Fitting a minibinder to an Impact domain from Pinctada imbricata

An arginine on one of the target's helices stood out at this site, offering both a positive tip for pairing with an acid and a long stem to pack against. The target was the Impact N-terminal domain-containing protein of Pinctada imbricata, possibly just one domain of it, and the binder was a 92-residue miniprotein.

Target sequence: MAPRAEDVLTVDIREKDELDKMEMVNTKSLVEAGNKFKGSGMPVKCINDVRKMYKKVVSDASYAGANHNVLVYRTDEEDGFCDDSEFGAGKRLLSILRQKNVKNIAVVVSRWYGGRQIGPKRFDMMEKILFDVLNELKM

Starting binder: MKIKELYDERLPEAVKLVKKQLEEGLLAPDESGYEIDDTYIIVAFQPPGDSDYYIPPEDDLNDDWTLYVEFITDDDIYKEEYDIEEVKKLLE

In silico complex, binder last:
Amino acid sequence: MAPRAEDVLTVDIREKDELDKMEMVNTKSLVEAGNKFKGSGMPVKCINDVRKMYKKVVSDASYAGANHNVLVYRTDEEDGFCDDSEFGAGKRLLSILRQKNVKNIAVVVSRWYGGRQIGPKRFDMMEKILFDVLNELKM
Amino acid sequence: MKIKELYDERLPEAVKLVKKQLEEGLLAPDESGYEIDDTYIIVAFQPPGDSDYYIPPEDDLNDDWTLYVEFITDDDIYKEEYDIEEVKKLLE
């Protein structure tokens, strides 16, 4: 089951220590018509790794105020996504990972609203972010 | 079934929902999203260039607008854009 933002409102002291040890890549931001996009990613083996990764992202101050944190993952156990109210975004990213046969990865693509609405172009921006994460992970 | 075959089979259904919205005088949404079985479908009207993303009042769809239709499955993506003349043919 994909984690949700409300599940990470409270992070106890033991979880904080584990989250601090996790190593992730973080992309530079892309800005389009005032909309900001940023990506985070890491290799994962199981769904518990994905949950920890997601908690780390949504609890990080640099991701404060994101309107959507779109999650996609492929693990040894299962593949999945969470659109986080950005309909189709996570499903699209999962489809891309499968088409490229990229496995054992979790990615969060975060979006901050601003400026003008950009319609379907937002999916192109999120795809660019996904590829930036893949490049930084050398996957 | 390949995503293009599914697209061809289901496109009339997706376009019919657009036609119904226009005929009923509903607020013309600039984007609609649906799920049919395991396929996500996105239908959006796109204004030309860097114009504000809105649908003008009345029947102001003109030659510069396009209809964007995308089908997304867990392992494939298919999308097309249609100009206004193509949209008219789809709505016949």
């Amino acid at each position: 089951m994909a984690p949700r933002a409300e599940d990470v409102l409270t992070v106890d002291i033991r979880e904080k220590d584990e989250l601090d040890k996790m190593e992730m890549v973080n992309t530079k931001s892309l800005v389009e018509a005032g909309n900001k996009f940023k990506g985070s990613g890491m290799p994962v083996k199981c769904i518990n790794d994905v949950r920890k990764m997601y908690k780390k992202v949504v609890s990080d101050a640099s991701y404060a105020g994101a309107n959507h944190n779109v999650l996609v993952y492929r693990t040894d156990e299962e593949d999945g996504f969470c659109d986080d109210s950005e309909f189709g975004a996570g499903k699209r990213l999962l489809s891309i990972l499968r088409q490229k046969n990229v496995k054992n990865i979790a990615v969060v693509v975060s979006r901050w609203y601003g400026g003008r609405q950009i319609g379907p172009k937002r999916f192109d921006m999120m795809e660019k972010i996904l590829f930036d994460v893949l490049n930084e992970l050398k996957m | 079934m390949k995503i293009k075959e599914l697209y061809d089979e289901r496109l009339p259904e997706a376009v019919k929902l657009v036609k119904k919205q226009l005929e009923e005088g509903l607020l013309a949404p600039d984007e609609s999203g649906y799920e049919i079985d395991d396929t996500y479908i996105i239908v959006a009207f796109q204004p030309p260039g860097d114009s504000d993303y809105y649908i003008p009042p009345e029947d102001d769809l003109n030659d510069d607008w396009t209809l964007y239709v995308e089908f997304i499955t867990d392992d494939d993506i298919y999308k097309e854009e249609y100009d206004i003349e193509e949209v008219k043919k789809l709505l016949e």

That arginine was Arg92. The binder laid its strands across it and the nearby Phe87, Lys91 and Pro120, while a binder loop reached toward the target's Arg116 and Gln117. Every structure and outcome here was predicted, and none was measured. Each variant was built on the best design so far, the template, and its swaps were kept only if it did better.

The first swap, P56V, replaced a binder loop proline that had no steady contact with the target. What it did, basically, was leave predicted binding as it was. Valine made no lasting contact either.

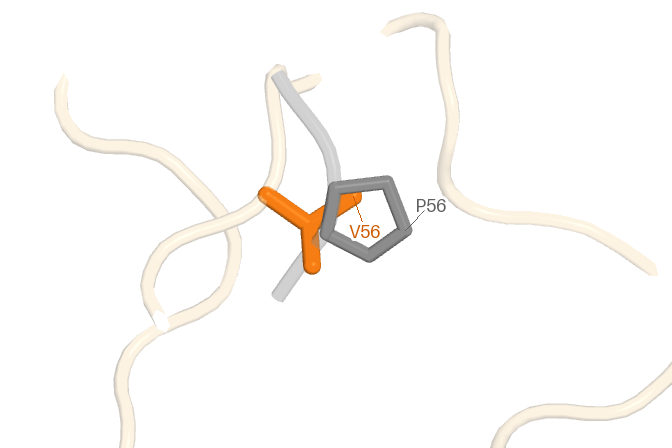
P56V, with no target residue near enough to draw; close-ups show old side chains in gray, new ones in orange and target residues in blue. Only one of the repeated predictions is pictured each time, with dashes for its possible hydrogen bonds; the text goes by what most predictions agree on, which may be fewer bonds.

D76K reversed the charge of a strand aspartate that hydrogen-bonded to the target's Gln99. The variant showed a loss in predicted affinity. A backbone hydrogen bond to Ser95 replaced that link, and the binder's packing on Pro120 and Arg98 thinned. A positive charge may have been unwelcome beside this arginine-rich helix.

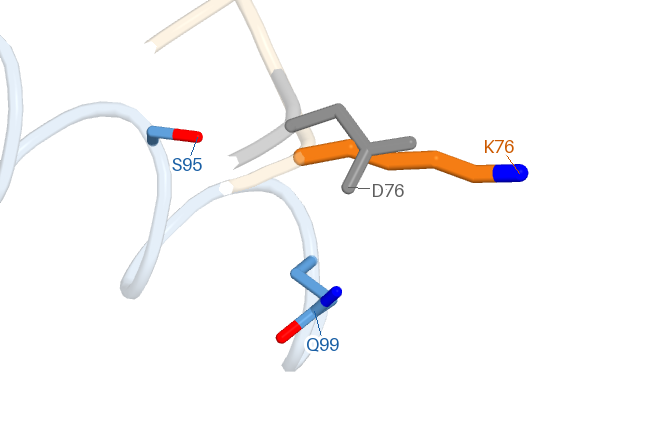
D76K with the target's Ser95 and Gln99.

D76E lengthened the same aspartate, Gln99's partner, but kept its charge. Relative to the template, it was predicted to bind about the same. It also traded Gln99 for Ser95, and the binder's Tyr53 lost its packing. Charge therefore seemed a better explanation for lysine's cost than the missing hydrogen bond.

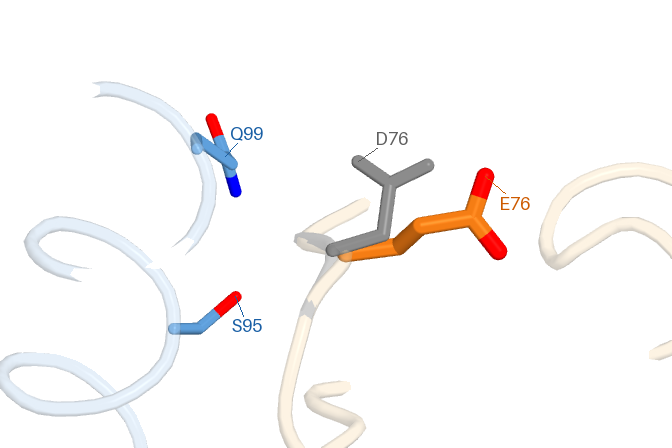
D76E with the target's Ser95 and Gln99.

D50E extended a loop aspartate that only grazed the target's Arg116. It was predicted to be neutral for binding. Despite its longer reach, glutamate found no steady partner.

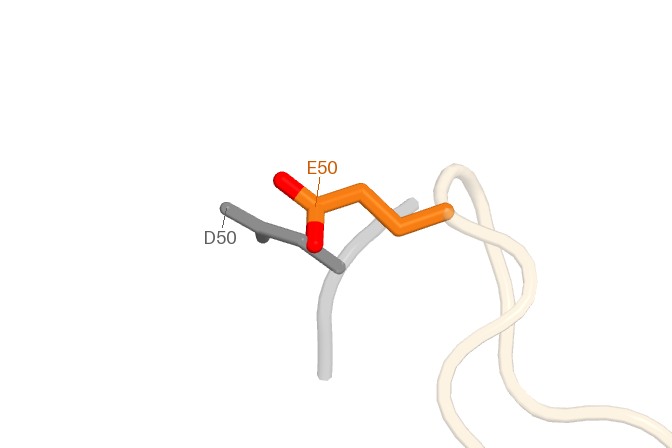
D50E, with the old binder laid onto the new pose and no target residue in range.

Next came P29Y, G33S and I72V together. Pro29 had no steady contact, Gly33 brushed the target's Phe87, and Ile72 rested on Gly88, Lys91 and Arg92. Their combined effect was to reduce predicted binding. Tyr29 reached Gln117, Ser33 packed on Phe87, and Val72 let go of Gly88. The mostly added contacts did not explain the loss.

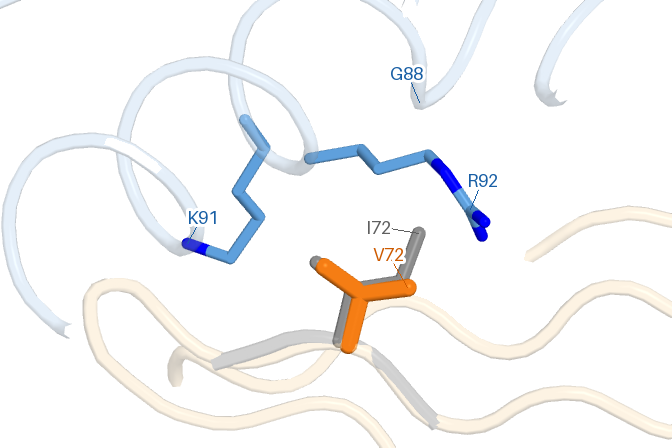
I72V with the target's Gly88, Lys91 and Arg92.

G33S appeared again with Y40W and I72Y. Beside the lightly touching Gly33, the binder's Tyr40 had covered Phe81, Phe87, Gly88 and Lys91, sharing the last two with Ile72. Predicted affinity fell steeply, and the binder could not be placed with confidence. Enlarging all three residues may have crowded a surface where the target's glycine allowed a close approach.

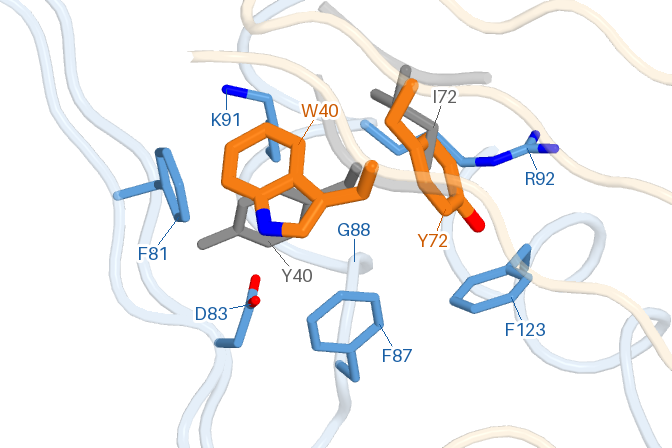
I72Y and Y40W laid onto the earlier design's pose, near the target's Phe81, Phe87, Gly88, Lys91 and Arg92.

Another variant combined Y34H, E70M and D75S. Tyr34 had skimmed the target's Phe87, Glu70 had formed a salt bridge with Arg92, and Asp75 had leaned on Arg98. It was predicted to bind far worse than the template, and no reliable pose emerged. Removing two acids that faced arginines was a plausible cause, though no swap could be singled out.

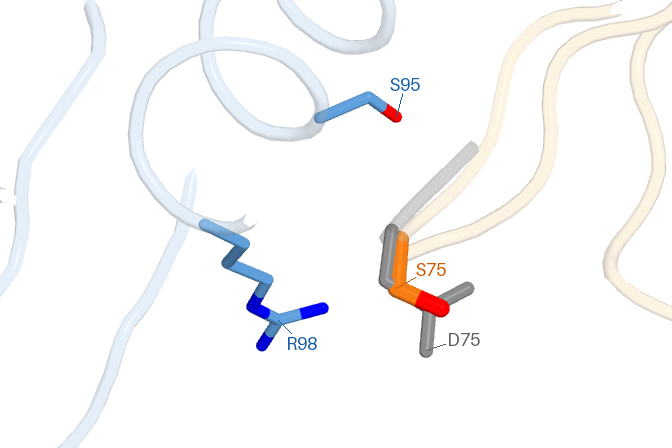
D75S with the target's Ser95 and Arg98.

Y34V, Y40L and I72V all shrank strand residues: Tyr34 at the fringe of Phe87, Tyr40 over the patch from Phe81 to Lys91, and Ile72 against Gly88, Lys91 and Arg92. Together they were predicted to benefit binding, and this became the template. Val34 had no steady contact, Leu40 kept Phe87, Gly88 and Lys91, and Val72 kept Lys91 and Arg92. Compact hydrophobic side chains may have seated the strands more comfortably, but the credit belonged to the set.

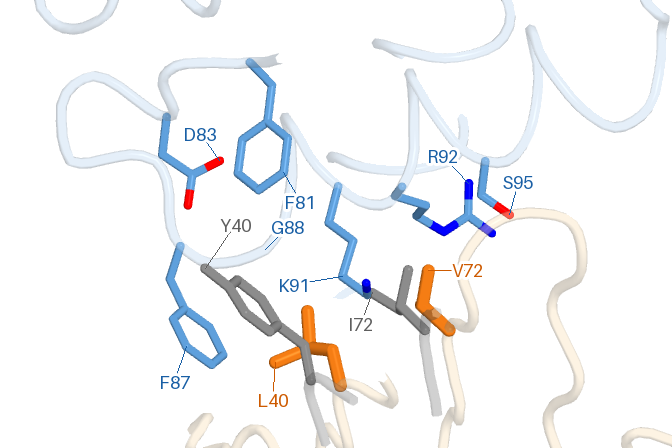
Y40L and I72V with target residues including Phe81, Phe87, Gly88, Lys91 and Arg92.

E70L changed only the glutamate that lay against the target's Arg92 and paired with its charge. It cut predicted binding sharply, leaving no trustworthy pose. Leucine could offer packing but no salt bridge, and neither could the earlier methionine, so the negative charge probably mattered.

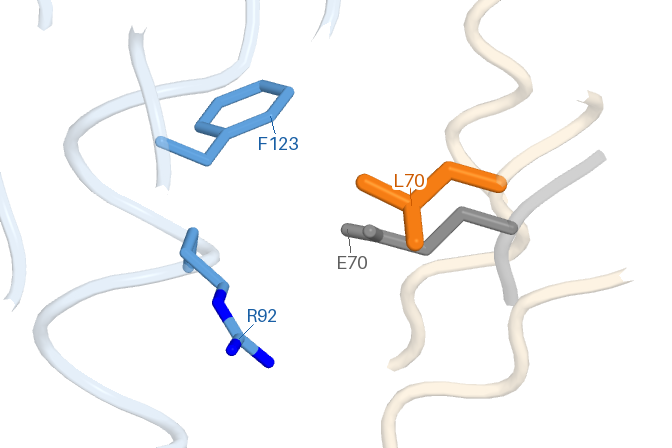
E70L with the target's Arg92 and Phe123.

A28I, E35D and I77N were tried together. Ala28 had no steady contact, Glu35 formed a salt bridge with the target's Lys91, and Ile77 packed on Arg92 and Ile96. The result was a loss in computed affinity. Ile28 found no partner, Asp35 kept the bridge, and the binder's Asp74 lost its own to Lys91. Asn77 exchanged hydrophobic packing for a hydrogen bond to Gln99, possibly a poor trade.

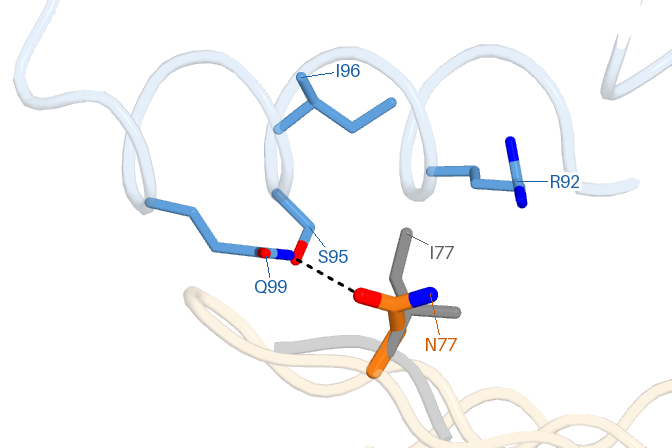
I77N with the target's Arg92, Ser95, Ile96 and Gln99.

D60N removed the charge from a loop aspartate with no steady target contact. It was predicted to bind better than the template and took its place. Asn60 made no lasting contact itself, but the binder's Asp30 gained hydrogen bonds to Gln117 and Arg122, and Asp52 packed on Gln117. The effect looked indirect, perhaps a change in how the acidic loop settled.

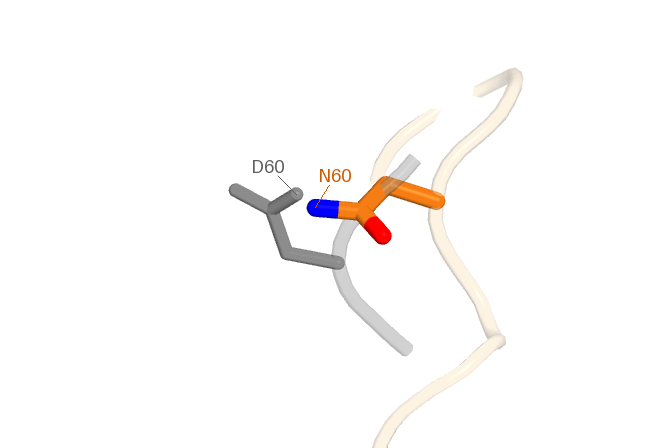
D60N, with no target residue close enough to draw.

E35D was then tried alone, shortening a glutamate that in this template hardly met the target's Lys91. It was predicted to be detrimental to binding. Asp35 formed a salt bridge with Lys91, and Asp52 gained one with Arg116, but the binder's Asp30 lost its hold on Gln117 and Arg122. The new charge pairs may not have made up for that.

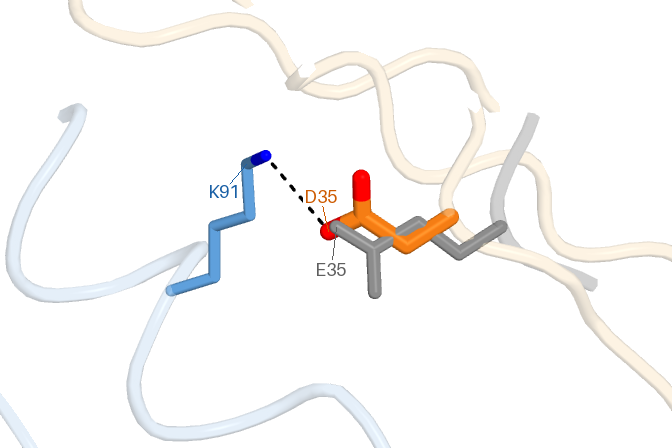
E35D with the target's Lys91.

Y68I replaced a strand tyrosine that lay on the target's Pro120. The swap greatly reduced predicted binding. Isoleucine still touched the proline, while Asp30 again left Gln117 and Arg122. Aromatic rings stack well on proline, and a branched side chain was probably a poor substitute for that flat face.

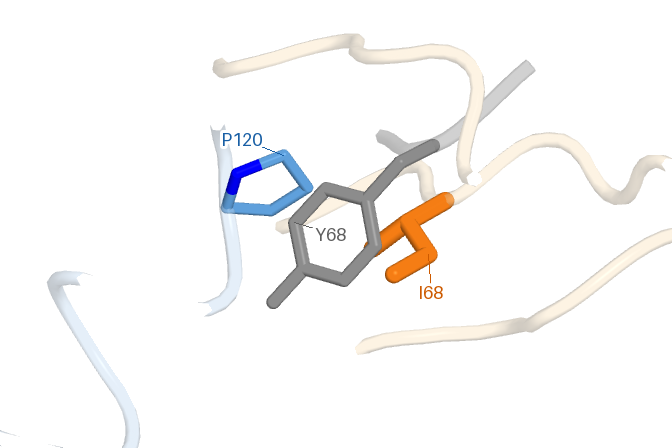
Y68I with the target's Pro120.

I77W enlarged the isoleucine nestled against the target's Arg92, Ser95 and Ile96. The variant suffered a large drop in predicted affinity. Tryptophan kept those partners and added Gln99, but Asp30's hydrogen bonds disappeared. The bulky ring may have shifted the binder against the helix. Taken with the asparagine variant, this suggested a place for a medium-sized hydrophobic residue.

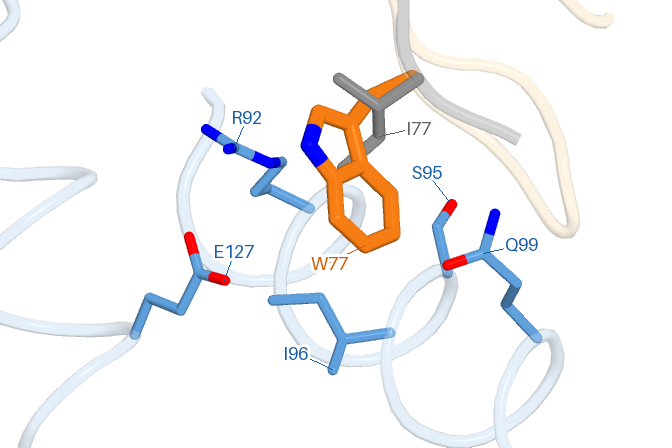
I77W with the target's Arg92, Ser95, Ile96, Gln99 and Glu127.

D52P altered a loop aspartate that packed on the target's Gln117 and hydrogen-bonded to its backbone. Relative to the template, it was expected to bind worse. Proline only brushed Arg116 and Gln117, and Asp30 also lost Gln117. With a rigid ring and no polar side chain, proline was probably ill suited to holding this target loop.

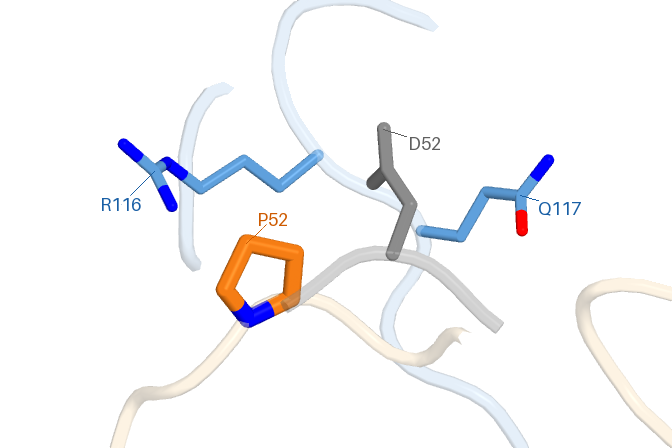
D52P with the target's Arg116 and Gln117.

S51N, Y53A and D76E came as a set. Ser51 had grazed the target's Arg116, Tyr53 had lain along Gln117, Ile118, Gly119 and Pro120, and Asp76 had a backbone hydrogen bond to Ser95. The set was predicted to be highly detrimental to binding. Asn51 gained a backbone hydrogen bond to Arg116 and Glu76 kept Ser95, but Ala53 scarcely reached the target and Asp30's bonds went. Losing the tyrosine was the likeliest cause, although its packing had lapsed without cost in the lone D76E variant.

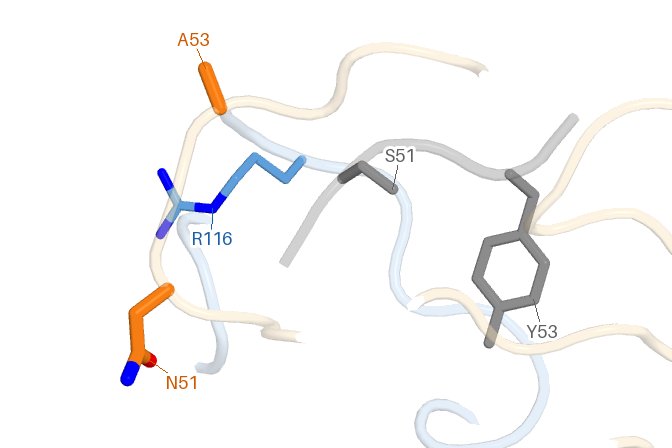
Y53A and S51N near the target's Arg116, with the old binder laid onto the new pose.

The best design overall carried Y34V, Y40L, D60N and I72V. It was predicted to bind far better than the starting binder, with a confidently modelled interface.

Final binder: MKIKELYDERLPEAVKLVKKQLEEGLLAPDESGVEIDDTLIIVAFQPPGDSDYYIPPEDNLNDDWTLYVEFVTDDDIYKEEYDIEEVKKLLE

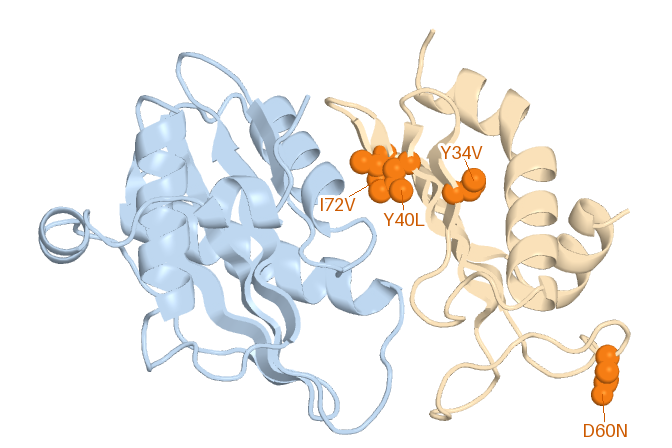
The final complex, with the target in pale blue, the binder in pale orange and side chains that differ from the start as orange spheres.

For this target, the predictions favored an acid at binder position 70 to pair with Arg92, and a medium-sized hydrophobic residue at 77 against Arg92 and Ile96. Near Phe87, Gly88 and Lys91, they favored compact Leu40 and Val72, which arrived together with Val34. Around Pro120, they favored an aromatic ring at 68 and probably at 53. Polar Asp52 suited Gln117, as apparently did Asp30, though its contacts shifted with many unrelated swaps. Away from the interface, Asn60 was preferred to aspartate for unclear reasons.

The changes to avoid were a neutral hydrophobic residue at 70, lysine at 76, tryptophan at 77, proline at 52, a shorter acid at 35, and added bulk across 33, 40 and 72 together. Extra contacts alone were a poor guide to predicted binding, which seemed to depend more on size and charge suiting each spot.